Designing a minibinder against an alphaproteobacterial inner membrane protein

The surface covered by this binder was a largely hydrophobic stretch of neighboring helices, with two tryptophans near its middle and arginines at one end. It belonged to an inner membrane protein from Alphaproteobacteria.

Target sequence: MMTQIRNVLEIFGIVFLRFRYLARIWNVWLVGVNMGCLYFIQHVEAQVVLATTLIAVVGQGVIYNRIGFTRLLGITHIMWVPMFVWMGTRLEAIAAQPELATWLAVLLATNIGSMIIDATDVRRYFRGERAPHYAW

Starting binder, 67 residues: PSYEDRVIDPLLDLLDASSDDDDDEDDDADIIMLAVFAVAAAVISGGIGSAREVLRRFLERLRERRR

The two are predicted to dock like this:
């Protein structure tokens, strides 16, 4: 438990303190949009977002513990794919609630962009760019 | 200036501020990040219908910068 918490804190430290300026702004945005699930928590869609986020954070800690801050950390975001497919079956219920629909549309756009960036990083990792980008 | 340009202009200024002789990978990631910001602003202010046009204008403005 303490090792996992330390790993997560080190990842956030890199993300918020070591990244270039635009990447830091992006990460604040990404965290903020995903934390919108707490505002909408009475909706099942937000509960699923929270669960997926927690799974991804745990997965990032495990990867970081094994190989450090590498391009592979983005692979944990593949969990968003099943979440978005499932939300596609609920579009009518989501559309009935405009505030929820707006948040989920912003979340979808944000997380698709993140997945594209992460897919590039993962692809480069498997091609040989396996050294950690950052270390403490 | 159009609605789309008012969303896009600050994003292009931010891209210019972050664009040094950095790795091309960082430039591609920056473009994706800013495209998402443009789409998010459009969704919040004008709905999903506005997002496609804002993204199209953003990409068009980027091509103009490369000429």
């Amino acid at each position: 438990m303490m090792t996992q918490i330390r790993n997560v804190l080190e990842i956030f430290g890199i993300v918020f303190l070591r990244f270039r300026y635009l990447a830091r702004i992006w990460n604040v945005w990404l965290v903020g949009v995903n934390m919108g699930c707490l505002y909408f928590i009475q909706h099942v869609e937000a509960q699923v977002v929270l669960a997926t986020t927690l799974i991804a954070v745990v997965g990032q800690g495990v990867i970081y513990n094994r190989i450090g801050f590498t391009r592979l950390l983005g692979i944990t975001h593949i969990m968003w794919v099943p979440m978005f497919v499932w939300m596609g079956t609920r579009l009518e219920a989501i559309a009935a609630q405009p505030e929820l629909a707006t948040w989920l549309a912003v979340l979808l756009a944000t997380n698709i962009g993140s997945m594209i960036i992460d897919a590039t990083d993962v692809r480069r990792y498997f091609r040989g760019e396996r050294a950690p980008h950052y270390a403490w | 200036p159009s609605y789309e340009d008012r969303v896009i202009d600050p994003l292009l200024d931010l891209l210019d501020a972050s664009s040094d002789d950095d790795d091309d990978e960082d430039d591609d990631a920056d473009i994706i990040m800013l495209a998402v910001f443009a789409v998010a602003a459009a969704v919040i202010s004008g709905g999903i219908g506005s997002a496609r046009e804002v993204l199209r204008r953003f990409l068009e403005r980027l091509r103009e910068r490369r000429r």

All structures and binding effects were computed, not measured. The binder's second helix made most contacts, laying Met33 and Phe37 against target Trp26 and bringing acidic residues up to target Arg20, Arg71 and Arg124. Each mutant was made from, and compared with, the best binder so far, called the reference. Its substitutions were carried forward only if it became the new reference.

With aspartate 24 to proline, aspartate 28 to phenylalanine, isoleucine 32 to threonine and valine 43 to isoleucine applied, predicted binding went up. Phe28 reached target Ile116 and Thr120, where aspartate had made no steady contact, and Ile43 added target Ala105. Thr32 kept the old contacts, Pro24 made none, and binder Leu14 lost target Leu22. Wider nonpolar coverage probably helped, and this mutant became the reference.

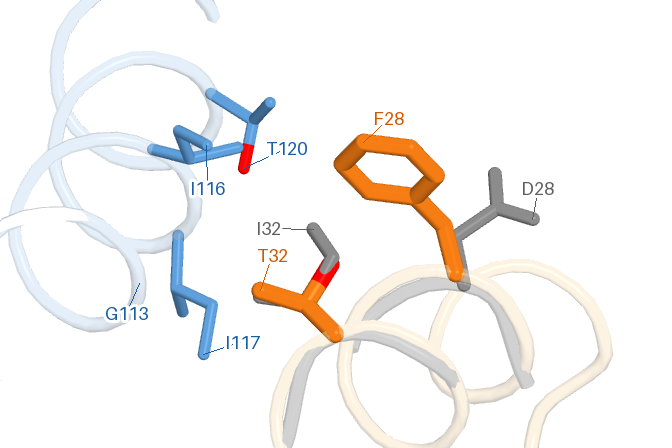
Isoleucine 32 to threonine and aspartate 28 to phenylalanine, old side chains gray and new orange, with target Gly113, Ile116, Ile117 and Thr120 in blue. Dashes in these pictures mark polar contacts in a single prediction; some don't hold up in repeat predictions, and the text doesn't count them.

With alanine 29 to glutamate, valine 36 to threonine and arginine 67 to glutamine, the binder was expected to bind more tightly. Glu29 added a salt bridge to target Arg20, perhaps outweighing repulsion from target Asp121. Thr36 kept target Trp26 but lost Ala109 and Thr110, and position 67 stayed outside the interface. All three were kept.

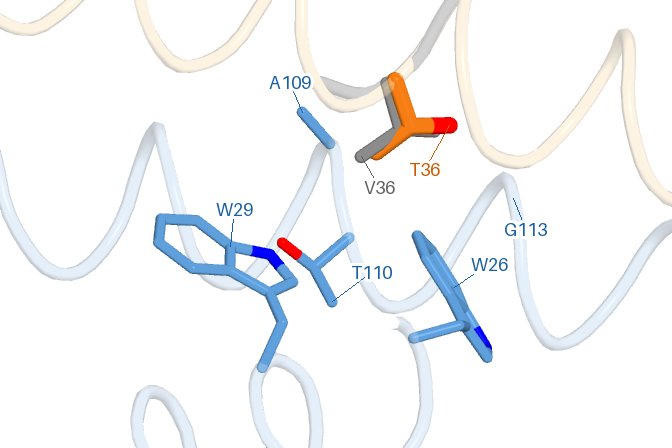
Valine 36 to threonine, with target Trp26, Ala109 and Thr110.

In the mutant with aspartate 22 to alanine and isoleucine 44 to leucine, predicted recognition of the target was better. Leu44 lay against target Val106 just as isoleucine had, and binder position 22 made no steady contact, so the contacts left the gain unexplained. This became the reference.

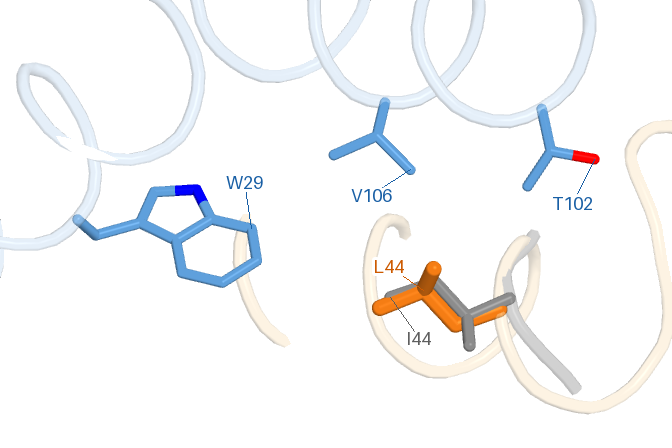
Isoleucine 44 to leucine, with target Trp29, Thr102 and Val106.

When phenylalanine 37 to leucine, isoleucine 43 to methionine and leucine 44 to methionine were applied, computed binding went down. Leu37 no longer reached target Ile25, and binder Ile48 lost target Ala105. The methionines added target Ala109 and Trp29, but these flexible chains may have compensated poorly for a lost aromatic ring.

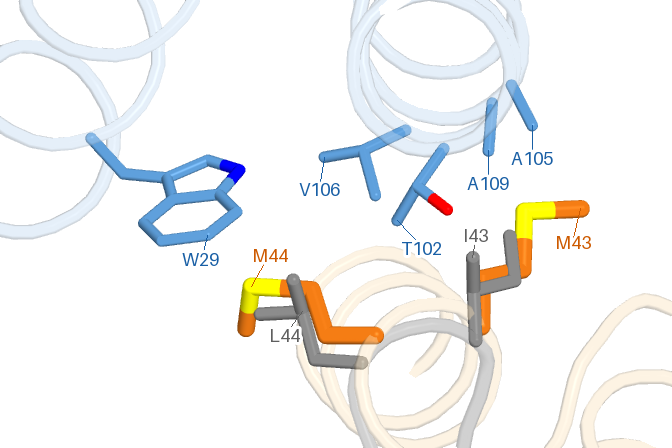
Isoleucine 43 and leucine 44 to methionine, with target Trp29, Val106 and Ala109.

With aspartate 30 to asparagine, the binder was expected to bind about as tightly. A hydrogen bond replaced the salt bridge to target Arg20, while binder Glu25 and Asp26 gained bridges to other target arginines. This particular charge seemed dispensable, but the reference stood.

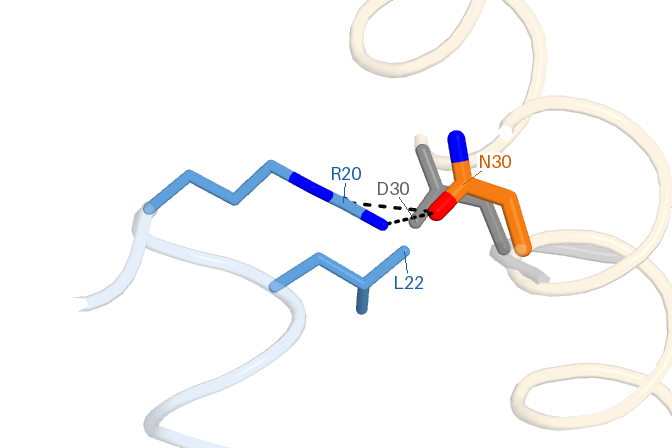
Aspartate 30 to asparagine, with target Arg20 and Leu22.

In the mutant with glutamate 25 to glycine, phenylalanine 28 to alanine and phenylalanine 37 to methionine, modelled recognition was poorer. The substitutions removed, respectively, a salt bridge to target Arg124 and nonpolar contacts with target Ile116 and Ile25. Any of these losses could have contributed.

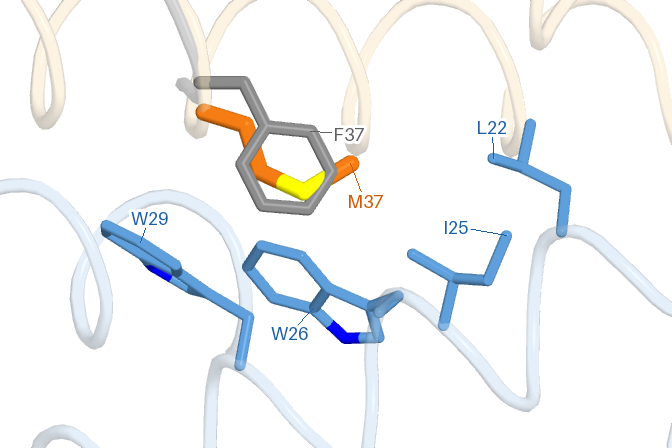
Phenylalanine 37 to methionine, with target Ile25, Trp26 and Trp29.

When methionine 33 to leucine was applied, predicted binding fell. Methionine had touched target Leu22, Ala23 and Trp26, whereas leucine gave up the first two and gained target Ile117. Both are hydrophobic, so methionine's longer, unbranched shape probably made the difference.

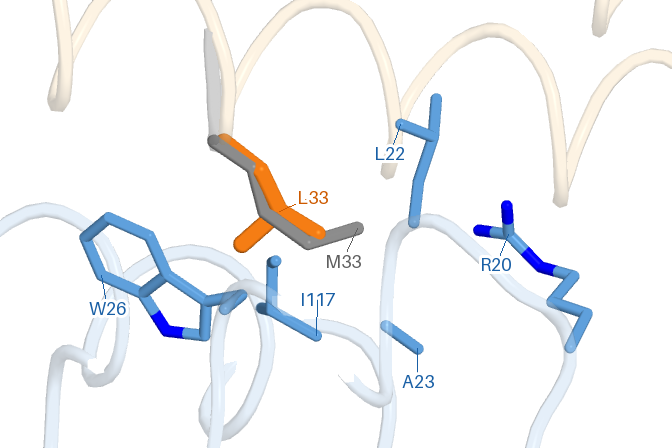
Methionine 33 to leucine, with target Leu22, Ala23, Trp26 and Ile117.

With glutamate 25 to leucine, threonine 36 to isoleucine, alanine 40 to threonine and leucine 44 to arginine, the binder was expected to bind less tightly. Ile36 and Thr40 gained contacts, but Leu25 could not form a salt bridge with target Arg124, and Arg44 only grazed target Thr102 and Val106. Putting a nonpolar chain beside a charge, and a charge beside valine, plausibly cost more than was gained.

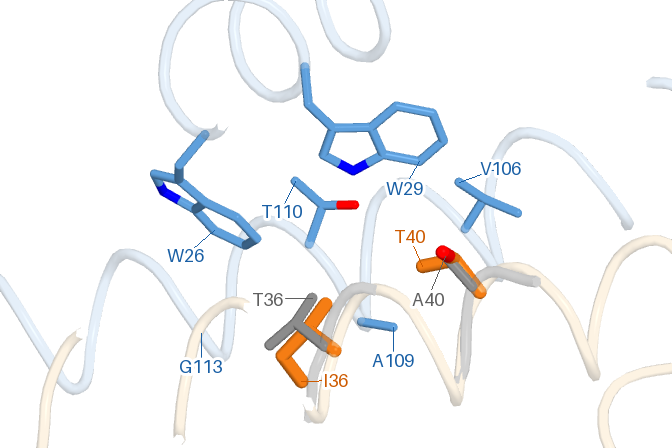
Threonine 36 to isoleucine and alanine 40 to threonine, with target Trp26, Trp29, Val106 and Ala109.

In the mutant with glutamate 25 to arginine, phenylalanine 37 to arginine and isoleucine 43 to tyrosine, predicted recognition was far poorer. The binder could not be placed reliably, so its contacts were unknown. In the old arrangement, Arg25 would have faced the like charge of target Arg124, and Arg37 would have brought charge into the hydrophobic center.

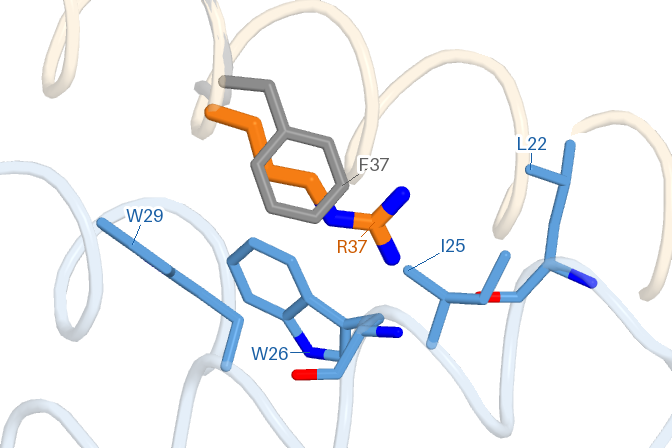
Phenylalanine 37 to arginine, laid onto the reference pose, with target Ile25, Trp26 and Trp29.

When glutamate 25 to aspartate, aspartate 26 to phenylalanine, glutamate 29 to valine and phenylalanine 37 to glutamate were applied, computed binding went down. Asp25 still paired with target Arg124, but target Arg20 lost its backbone hydrogen bond with binder position 26 and its salt bridge with position 29. Glu37 retained only target Trp26, and a carboxylate probably suited that nonpolar patch poorly.

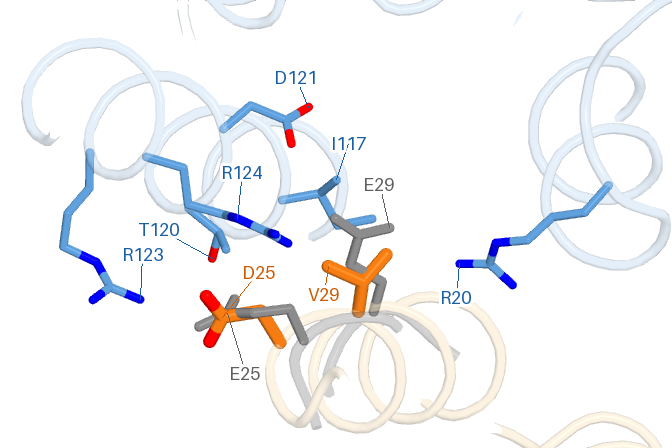
Glutamate 29 to valine and glutamate 25 to aspartate, with target Arg20, Ile117 and Arg124.

With aspartate 30 to asparagine, phenylalanine 37 to tryptophan and arginine 57 to glutamate, the binder was expected to bind more tightly. Trp37 kept target Ile25, Trp26 and Trp29 and extended to Leu22. Asn30, again hydrogen-bonded to target Arg20, had been neutral alone, and position 57 made no steady contact. The larger ring was therefore the likeliest cause, though it was not tested alone. This became the reference.

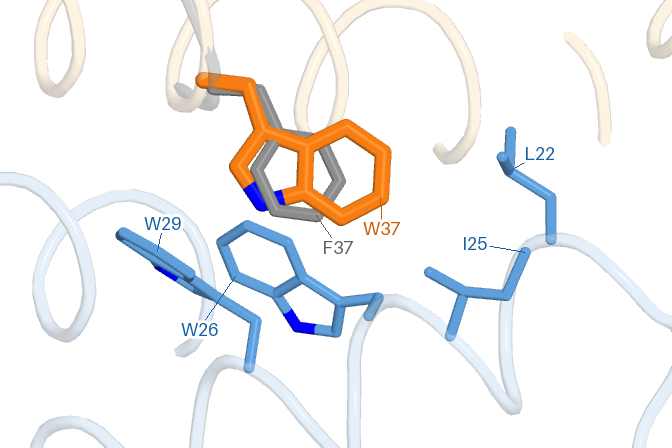
Phenylalanine 37 to tryptophan, with target Leu22, Ile25, Trp26 and Trp29.

In the proline 10 to serine mutant, predicted recognition was better. Neither residue steadily touched the target, so contacts offered no explanation. Proline interrupts helical hydrogen bonding, and its removal may have steadied the binder's first helix. Ser10 was carried forward.

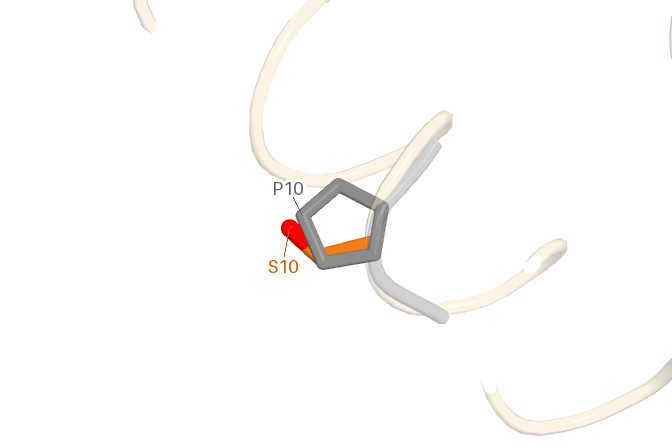
Proline 10 to serine, with no target residue close enough to draw.

When phenylalanine 28 to isoleucine, glutamate 29 to aspartate, methionine 33 to tryptophan and leucine 44 to phenylalanine were applied, predicted binding dropped sharply. Ile28 lost target Ile116 and Thr120, the shorter Asp29 lost the bridge to target Arg20, and binder Asp26 and Asn30 lost their hydrogen bonds to it. Trp33 and Phe44 added contacts, but their bulk may have displaced the helix.

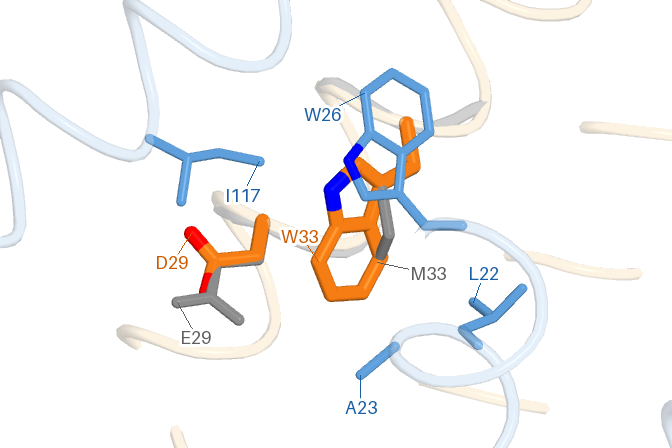
Methionine 33 to tryptophan and glutamate 29 to aspartate, the old binder laid onto the new pose, with target Leu22, Trp26 and Ile117.

With threonine 36 to isoleucine and leucine 44 to lysine, the binder was expected to bind less tightly. Ile36 added target Ala109 and Gly113, while Lys44 merely brushed target Thr102 and Val106. As with arginine earlier, a charge may have suited this spot poorly, although both mutants also carried Ile36.

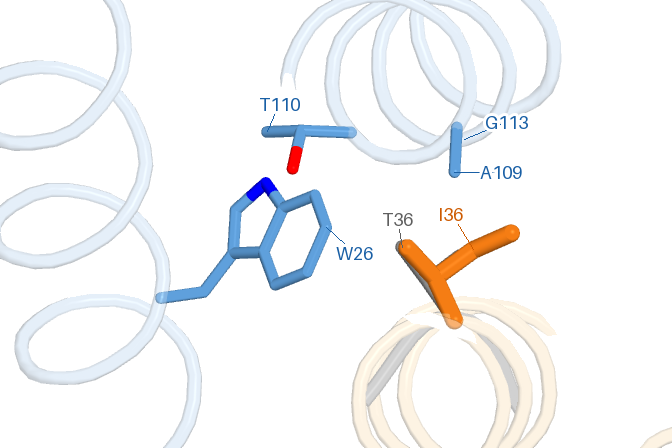
Threonine 36 to isoleucine, with target Trp26, Ala109 and Gly113.

In the mutant with aspartate 26 to glutamate, phenylalanine 28 to arginine and methionine 33 to arginine, modelled recognition was poorer. Glu26 kept the salt bridge to target Arg20 but not the backbone hydrogen bond, and binder Glu29 and Asn30 lost their bonds to that arginine. Arg28 left target Ile116 and Thr120 and sat near target Arg124, while Arg33 lay among nonpolar residues. Both new charges were probably unfavorable.

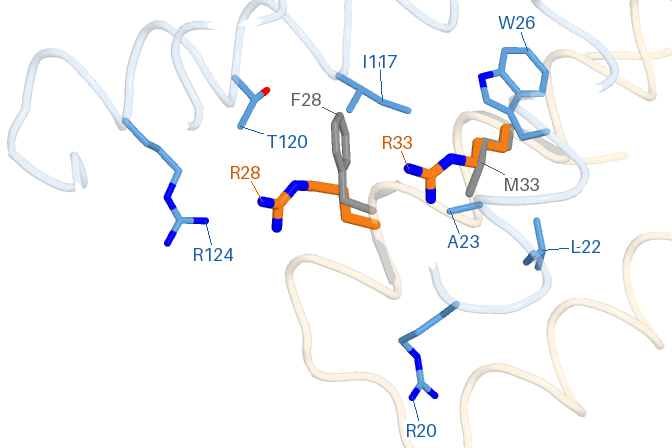
Methionine 33 and phenylalanine 28 to arginine, with target Leu22, Trp26, Thr120 and Arg124.

When leucine 14 to asparagine was applied, computed binding fell steeply. In the reference, Leu14 was back against target Leu22. Asparagine lost that contact, as did binder Leu34, suggesting that Leu14 supported a hydrophobic cluster joining two binder helices to the target.

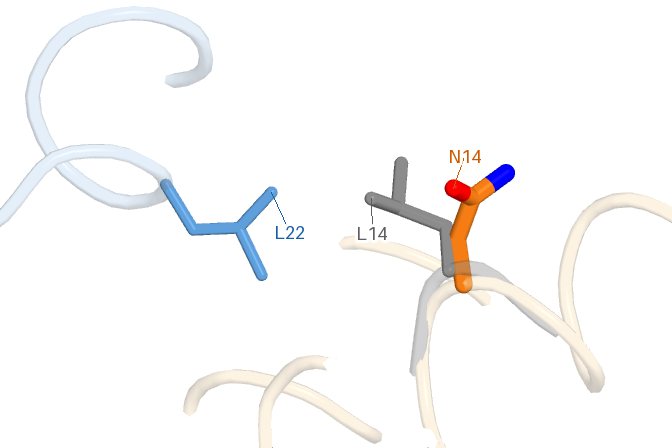
Leucine 14 to asparagine, with target Leu22.

With phenylalanine 28 to isoleucine, threonine 36 to valine, tryptophan 37 to phenylalanine and leucine 44 to histidine, the binder was expected to bind far less tightly. Ile28 only skimmed target Thr120, Phe37 lost target Leu22, and His44 lost target Val106. Val36 gained contacts and the salt bridges rearranged, apparently without offsetting these losses along the helix.

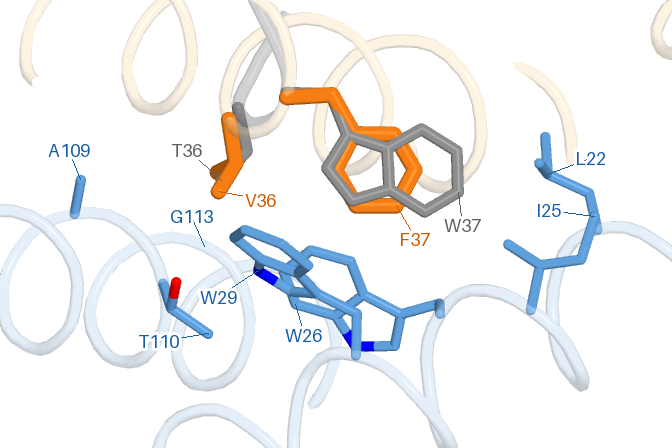
Tryptophan 37 to phenylalanine and threonine 36 to valine, with target Leu22, Trp26, Trp29 and Ala109.

In the mutant with glutamate 25 to glycine, leucine 34 to isoleucine and threonine 36 to serine, predicted recognition was essentially intact. Gly25 gave up bridges to target Arg71 and Arg124 but also removed a like charge near target Asp121. Ile34 kept target Leu22, and Ser36 hydrogen-bonded to the backbone of target Ala109. Gains and losses may have cancelled, and the reference stood.

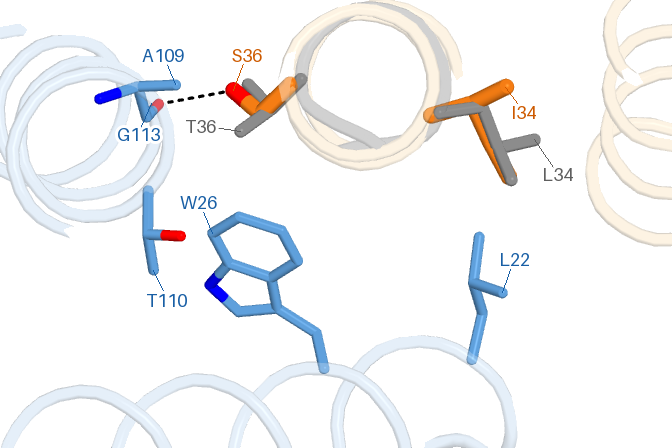
Threonine 36 to serine and leucine 34 to isoleucine, with target Leu22, Trp26 and Ala109.

The best design overall was the reference established by proline 10 to serine. It also carried Ala22, Pro24, Phe28, Glu29, Asn30, Thr32, Thr36, Trp37, Ile43, Leu44, Glu57 and Gln67. It was predicted to bind far better than the starting binder, with a confidently modelled interface.

Final sequence: PSYEDRVIDSLLDLLDASSDDADPEDDFENITMLATWAVAAAILSGGIGSAREVLREFLERLRERRQ

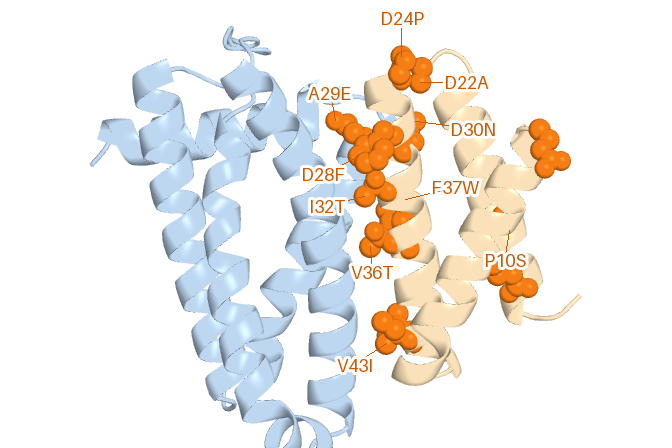
The final complex, target pale blue and binder pale orange, with side chains that differ from the start as orange spheres.

For this target, the predictions favored a well-fitted hydrophobic strip. Single substitutions gave the clearest support to binder Leu14 beside target Leu22, and to Met33 against target Leu22, Ala23 and Trp26. Combined substitutions pointed to a large aromatic at binder position 37 over the target tryptophans, phenylalanine at 28 on target Ile116 and Thr120, and aliphatic chains at 43 and 44 around target Val106. Threonine or serine sufficed at binder position 36.

At the charged end, the predictions favored acids at binder positions 26 and 29 and a polar partner at 30, all around target Arg20, while binder Glu25 appeared less essential. They argued against charges in the hydrophobic strip, positive residues facing the target arginines, and a polar replacement for binder Leu14.